Student: The target is a phage integrase family protein from Gammaproteobacteria: MKPELNHNATGVKRPFKLEEIWRIRTRIEIQNNLMQLALLNLAIDSKLRSCDLLSLKVRDVATLDQVFERVQLTQKKTGIEVQFEITPRTQQSIIHWVQEVKLQPSDYLFRSIRRSNQPISYSYYRSIIRSWAEQLGLDCDLGTRKPSMIKTPYRLHNLSAKQ

The starting nanobody, numbered sequentially, is: EVQLVESGGGVVQPGGSLRLSCAASGFTISDASMYWYRQAAGIERELIAAIYSTGFIYYVDSVKGRFTISRDNSENTMYLQMNSLRAEDTGLYYCARIEVTVDPLGEYYPGVSSWGQGTLVTVSS

In silico complex, binder last:
Amino acid sequence: MKPELNHNATGVKRPFKLEEIWRIRTRIEIQNNLMQLALLNLAIDSKLRSCDLLSLKVRDVATLDQVFERVQLTQKKTGIEVQFEITPRTQQSIIHWVQEVKLQPSDYLFRSIRRSNQPISYSYYRSIIRSWAEQLGLDCDLGTRKPSMIKTPYRLHNLSAKQ
Amino acid sequence: EVQLVESGGGVVQPGGSLRLSCAASGFTISDASMYWYRQAAGIERELIAAIYSTGFIYYVDSVKGRFTISRDNSENTMYLQMNSLRAEDTGLYYCARIEVTVDPLGEYYPGVSSWGQGTLVTVSS
Repeated sequence: MKPELNHNATGVKRPFKLEEIWRIRTRIEIQNNLMQLALLNLAIDSKLRSCDLLSLKVRDVATLDQVFERVQLTQKKTGIEVQFEITPRTQQSIIHWVQEVKLQPSDYLFRSIRRSNQPISYSYYRSIIRSWAEQLGLDCDLGTRKPSMIKTPYRLHNLSAKQ
Repeated sequence: EVQLVESGGGVVQPGGSLRLSCAASGFTISDASMYWYRQAAGIERELIAAIYSTGFIYYVDSVKGRFTISRDNSENTMYLQMNSLRAEDTGLYYCARIEVTVDPLGEYYPGVSSWGQGTLVTVSS
């Protein structure tokens, strides 16, 4: 792994590569992290920006009997209606997460443990993304003695441009 | 102590049926989420069916309509009725109980507490 951060950071983050996504998913599965697995898989399927992803409620993606194969929603930032399919892998991870934590239809899908009426914060979401990059060595300044730069250069939103 | 014992596997022709059993001890199955997994040679173990403590039942697409998960609370036993068996259903079948823990950051982590030895299902013409 030879990722390198520019000391003059750009304003543009790159998405994770497909190979990196598979490595992240494998690590999450080994860790048995239900929320992070559902989060990763749905972000990939839906191509939603974080604001729309984190605002999803269980009823947006599932009934009591099944996870939807297709979802339609209006993006908050653009007002544009989008439609996406939920693959079987993602359906499975959503079911496991929802049923094991006993989320109700009115709950945020990625609900905060401390506040049941709120999703996880954007700050926490970014810390998850940074943790994934660090686990792969992408943000680590292993070749120098200097501290890590500033922000995680990676995000999920642009994954569809490569797929 | 939690123990899960699978039984009911065997050799069957395509189109045939088998009923697998998972006898549970050390906990009440109606209070838990229970899972059936299958492992074919050279492939990672895959979930095929689940019955959650909520009563929700899940099947993967490849077995939906052919397999039926159920439980008998008086016998503390879960079942998998497998109908219309195909060659690709061949594999070692495991039952599992999942426990969920919540870490200080609010992440939910299931742990499979035990696996039995599995019960072998062979579908051959």

Tutor: All structures and binding effects here are computed estimates that only experiments could confirm.

Student: What does replacing binder Thr54 with Asn do in CDR2?

Tutor: The starting nanobody has no reliable placement on the target, so Thr54's contacts are unknown. The replacement is computed to be unfavorable. The pose stays uncertain and offers no explanation.

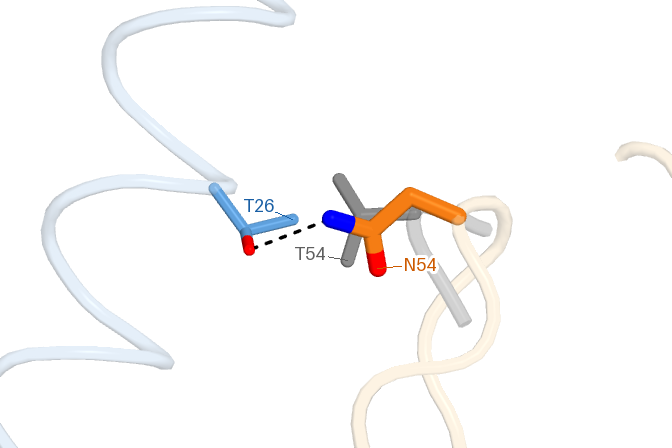
Thr54 to Asn is overlaid near target Thr26, with the old side chain gray, the new orange and target residues blue. Dashes in these pictures mark polar contacts in a single prediction; the discussion ignores those that don't recur across predictions.

Student: And Tyr108 to Gly, in CDR3?

Tutor: Tyr108's partners are also unknown. Predicted affinity is essentially unchanged, no clear pose emerges, and the starting sequence remains the current lead.

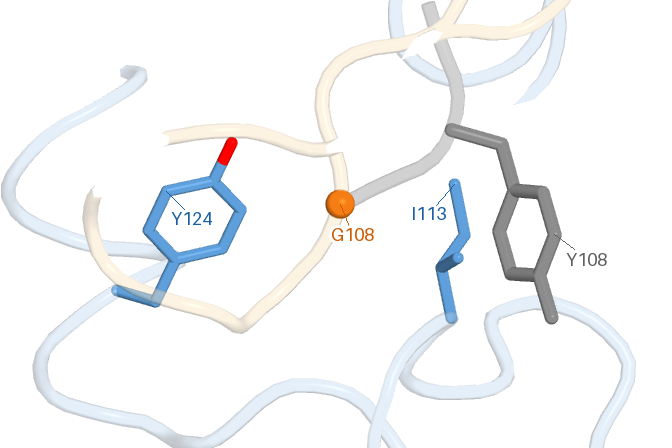
Tyr108 to Gly is overlaid near target Ile113 and Tyr124.

Student: What about Leu105 to Val with Tyr108 to Trp?

Tutor: Neither CDR3 residue has assignable contacts. Together the replacements are predicted to be damaging. The placement is still unreliable, and their effects cannot be separated.

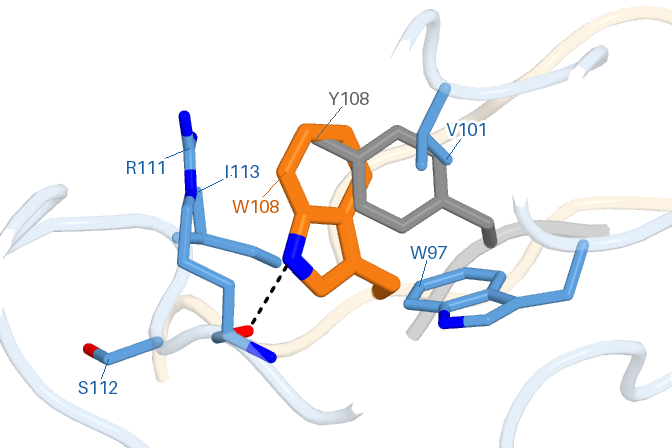
Tyr108 to Trp appears with target Trp97, Val101, Arg111, Ser112 and Ile113.

Student: How does Phe56 to Gln fare in CDR2?

Tutor: What Phe56 touches is unresolved. Predicted affinity decreases. The aromatic ring may be useful, but no dependable pose shows why.

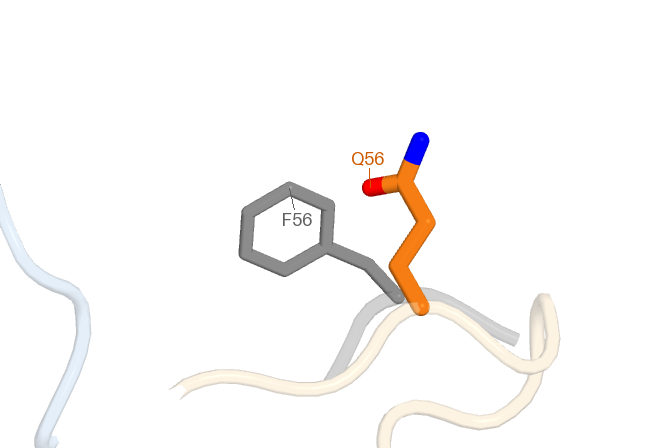
Phe56 to Gln is overlaid, with no target residue close enough to draw.

Student: Suppose CDR3 takes Ile98 to Asn and Val102 to Pro.

Tutor: Neither original residue has known partners. This step is computed to be favorable and becomes the current lead. A pose now emerges: Asn98 lies against target Glu100 and hydrogen-bonds to it, while Pro102 makes no lasting contact. An amide plausibly suits that carboxylate, and proline may stiffen the loop, but neither can take the credit alone.

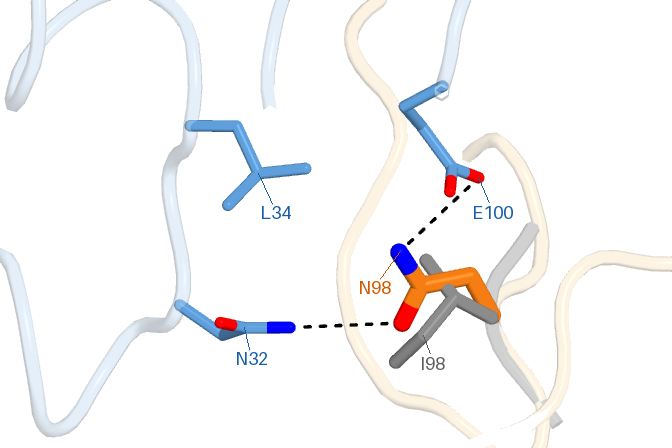
Ile98 to Asn is overlaid near target Asn32, Leu34 and Glu100.

Student: From there, what about Tyr58 to Phe with Gly111 to Phe?

Tutor: In CDR2, Tyr58 rests on target Gln92 and His96, hydrogen-bonding to Gln92. In CDR3, Gly111 grazes target Asn32. The pair is predicted to be tolerated, with no real gain, and is not kept.

Phe58 loses the hydrogen bond but adds target Ile95. Phe111 meets target Leu34 and Glu100, and its backbone bonds to Asn32. Losses elsewhere, including binder Ser33's bond to target Glu100, may cancel these gains.

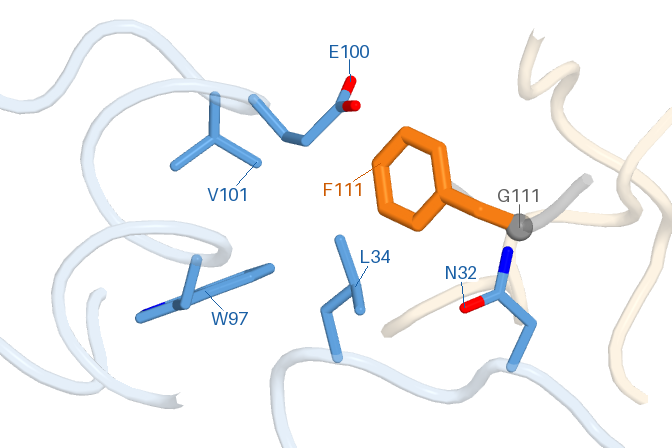
Gly111 to Phe appears with target Asn32, Leu34, Trp97, Glu100 and Val101.

Student: And Tyr108 to Gly with Gly111 to Phe?

Tutor: Tyr108 leans on target Ile113, while Gly111 skims target Asn32. The combination is computed to be unfavorable. Both new residues make only glancing contact, and binder Glu107 and Val112 lose their packing against target Ser112 and Asn32, respectively. CDR3 may be seated less well.

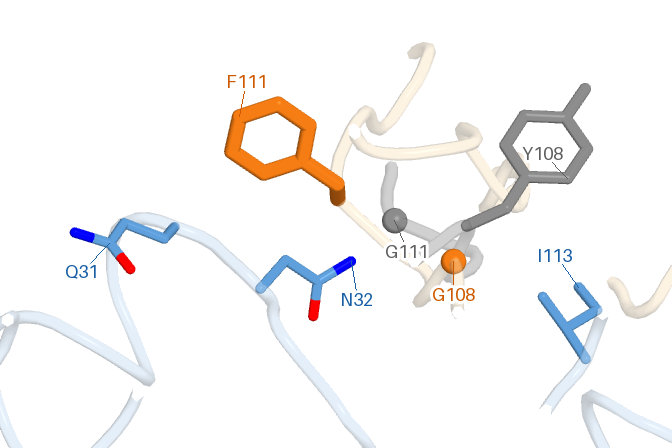
Tyr108 to Gly and Gly111 to Phe appear with target Gln31, Asn32 and Ile113.

Student: What happens with Glu107 to Phe?

Tutor: This CDR3 glutamate contacts target Ser112 and Tyr124, hydrogen-bonding to Ser112 and the Ile113 backbone. Predicted affinity decreases. Phe107 keeps only Tyr124. Its ring cannot accept those hydrogen bonds, which probably outweighs the extra packing gained in CDR2.

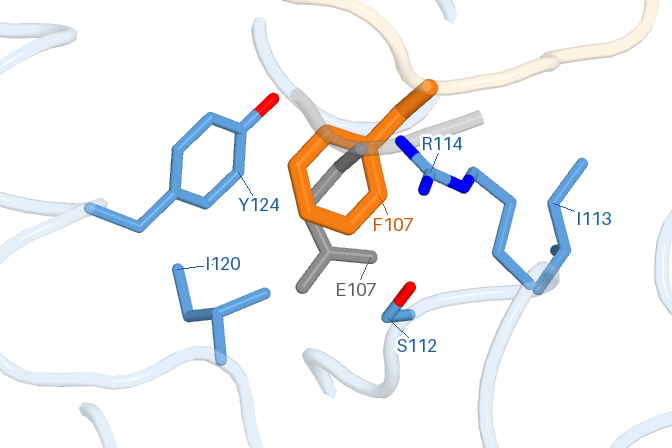
Glu107 to Phe appears with target Ser112, Ile113, Arg114, Ile120 and Tyr124.

Student: What about Tyr108 to Ile?

Tutor: Tyr108 sits against target Ile113. Isoleucine is predicted to be damaging. The binder loses its reliable placement, so contacts cannot explain the result.

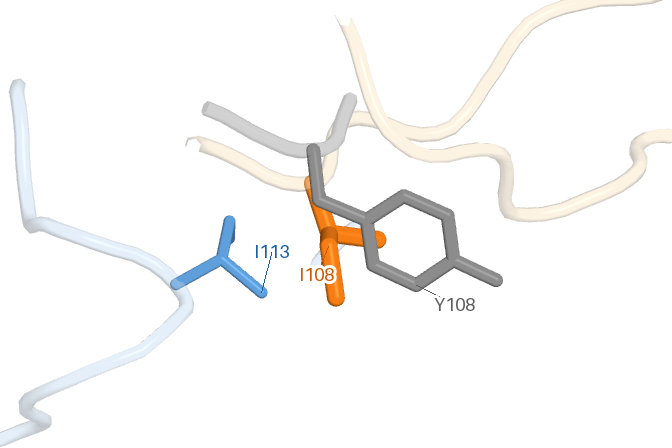
Tyr108 to Ile appears beside target Ile113.

Student: And Tyr108 to Val?

Tutor: The same Ile113 contact is at stake, and predicted affinity decreases again. Valine preserves it, but binder Val112 stops packing against target Asn32. Valine and isoleucine both branch near the backbone, which might constrain this loop awkwardly.

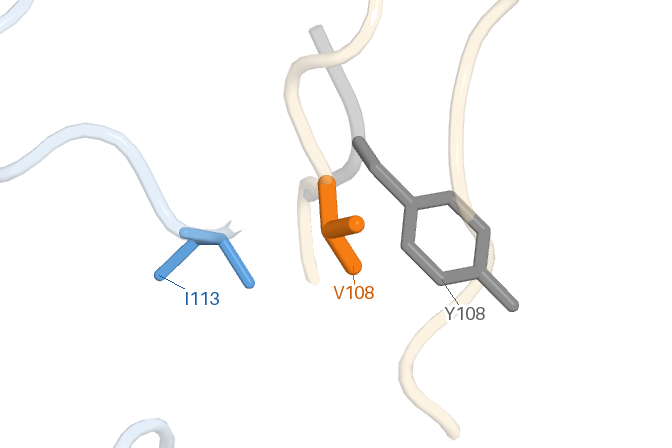
Tyr108 to Val appears beside target Ile113.

Student: Back in CDR2, what does Tyr52 to His do?

Tutor: Tyr52 spans His96, Gln99 and Glu100 on a target helix. The replacement is computed to be unfavorable. His52 hydrogen-bonds to His96 and still meets Gln99, but misses Glu100, and binder Asn98 loses its bond to that glutamate. The larger ring likely covers this helix better.

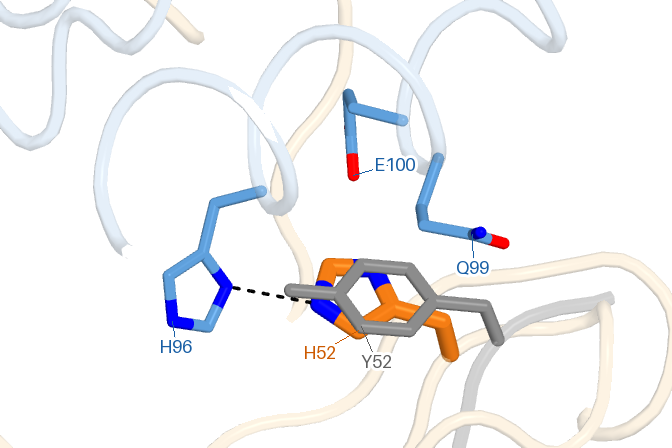
Tyr52 to His appears with target His96, Gln99 and Glu100.

Student: How about Asn98 to Phe with Tyr109 to Phe, in CDR3?

Tutor: Asn98 bonds to target Glu100, and Tyr109 nestles among target Met35, Trp97, Ile113 and Tyr124. This step is predicted to be damaging. Phe98 touches target Asn32, Leu34, His96 and Glu100 without hydrogen bonding, while Phe109 leaves its hydrophobic patch for target Asn33. The loop seems to rearrange, and either replacement could be responsible.

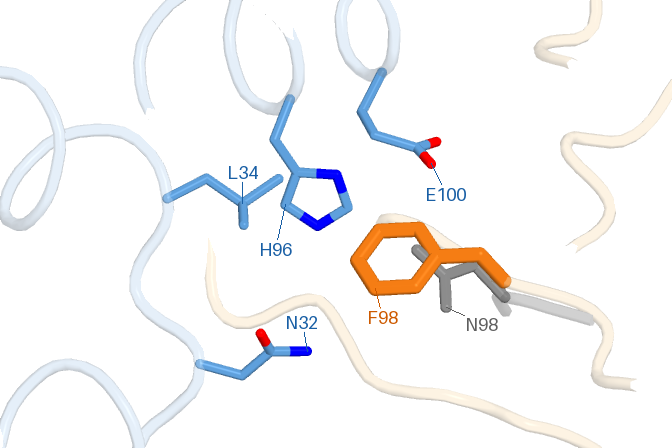
Asn98 to Phe is overlaid near target Asn32, Leu34, His96 and Glu100.

Student: What does Tyr108 to Gly do alone on the current lead?

Tutor: It removes the ring resting on target Ile113. Predicted affinity increases greatly, making this the current lead. Gly108 only brushes Ile113, and binder Tyr58 loses its bond to target Gln92, but the framework gains contacts. Its Tyr37 meets target Asn32 and bonds to the Glu29 backbone, and its Glu44 reaches target Thr26.

Glycine's flexibility may let the framework settle closer. That apparently depends on context, since this replacement brings no gain in the starting sequence or alongside Phe111.

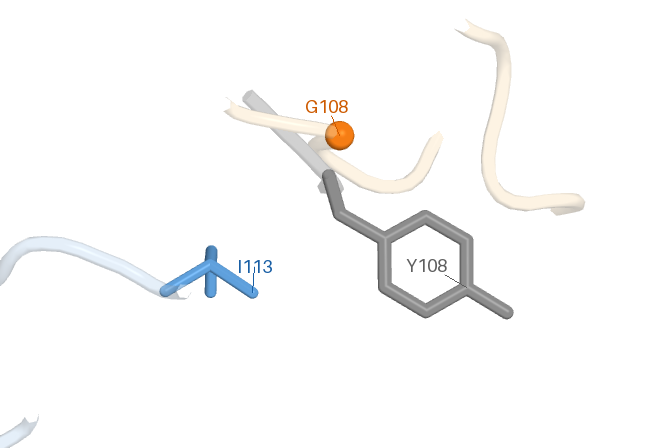
Tyr108 to Gly appears beside target Ile113.

Student: What follows from Ser113 to Leu in the binder's CDR3?

Tutor: Ser113 has no consistent target partner. Leucine is computed to be strongly unfavorable. It reaches target Asn32, while binder Tyr37 loses its hold on both Asn32 and Glu29. The added bulk probably displaces that framework tyrosine.

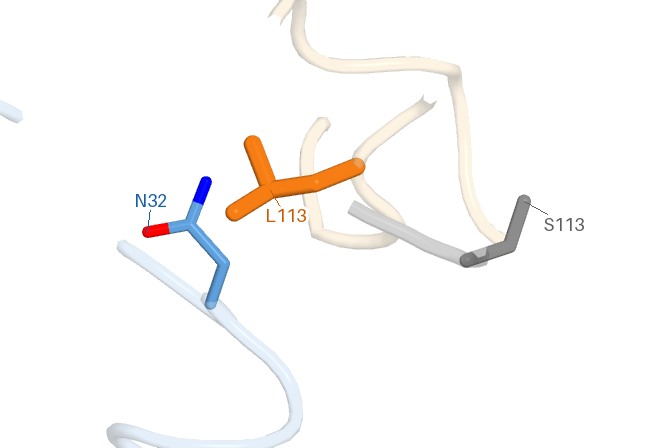
Ser113 to Leu is overlaid near target Asn32.

Student: And Phe56 to Tyr with Gly111 to Phe?

Tutor: Phe56 lies on target Ile95 and Gln99, and Gly111 lightly brushes target Gln31 and Asn32. Predicted affinity decreases sharply. No trustworthy pose remains to show why.

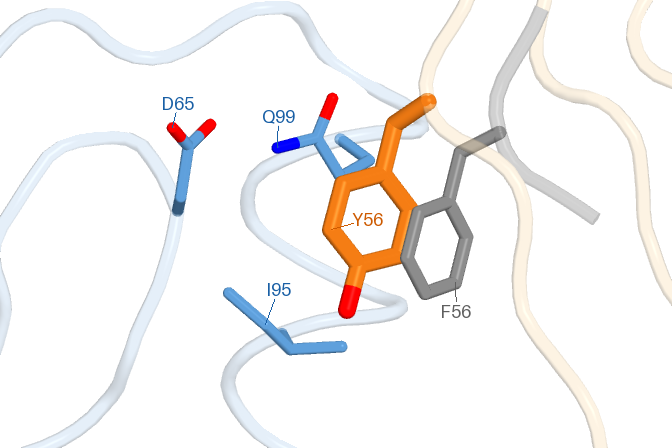
Phe56 to Tyr appears with target Asp65, Ile95 and Gln99.

Student: What about Tyr58 to Phe by itself?

Tutor: Tyr58 now simply rests against target Gln92 and His96. Removing its hydroxyl is predicted to be severely damaging, and the placement becomes uncertain. The contacts do not explain this, since Tyr58 makes no hydrogen bond to the target in the current lead.

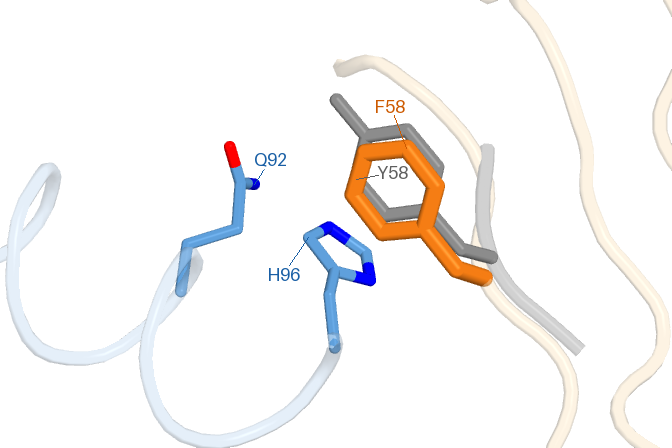
Tyr58 to Phe appears with target Gln92 and His96.

Student: And Phe56 to Tyr by itself?

Tutor: Phe56 covers target Ile95 and Gln99. Adding a hydroxyl is computed to be highly unfavorable. Tyr56 keeps both partners, yet binder Tyr37 loses its bond to target Glu29, and binder Glu44 and Tyr109 leave target Thr26 and Met35, respectively. The hydroxyl may shift the whole binder.

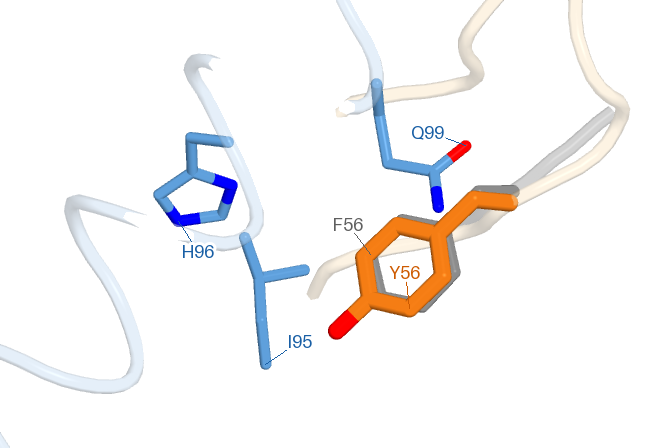
Phe56 to Tyr appears with target Ile95, His96 and Gln99.

Student: Which design comes out best overall?

Tutor: The one carrying Ile98 to Asn, Val102 to Pro and Tyr108 to Gly. Its predicted affinity is far above the starting nanobody's, with moderate confidence in the modelled interface: EVQLVESGGGVVQPGGSLRLSCAASGFTISDASMYWYRQAAGIERELIAAIYSTGFIYYVDSVKGRFTISRDNSENTMYLQMNSLRAEDTGLYYCARNEVTPDPLGEGYPGVSSWGQGTLVTVSS

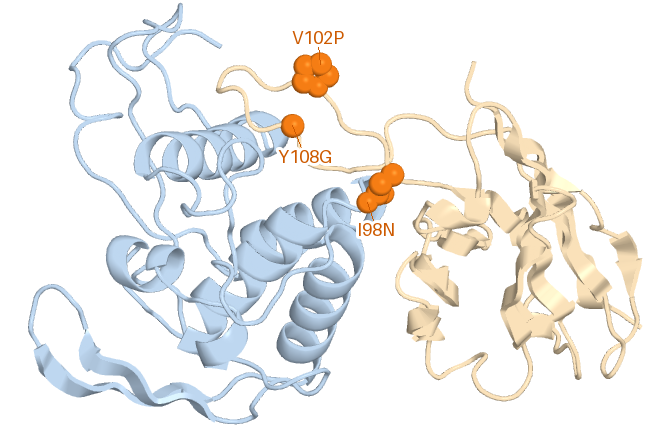
The whole complex shows the target in pale blue and the binder in pale orange, with the replacements as orange spheres.

Student: So what does this target want from a binder?

Tutor: The predictions favor hydrogen-bond donors around target Glu100, supplied by binder Ser33, Tyr35 and Asn98, and aromatic rings along the same helix, specifically binder Tyr52, Phe56 and Tyr58. In CDR3, they favor Tyr109 on the hydrophobic patch around target Trp97, and an acceptor like Glu107 facing target Ser112 and the Ile113 backbone. With Asn98 and Pro102 present, they prefer glycine at binder position 108, with framework Tyr37 and Glu44 reaching the target around Glu29.

They disfavor isoleucine or valine at binder position 108, leucine at 113 and trading polar anchors for phenylalanine, and no combination containing Phe111 helps. Even one hydroxyl added at 56 or removed at 58 can carry a large predicted cost.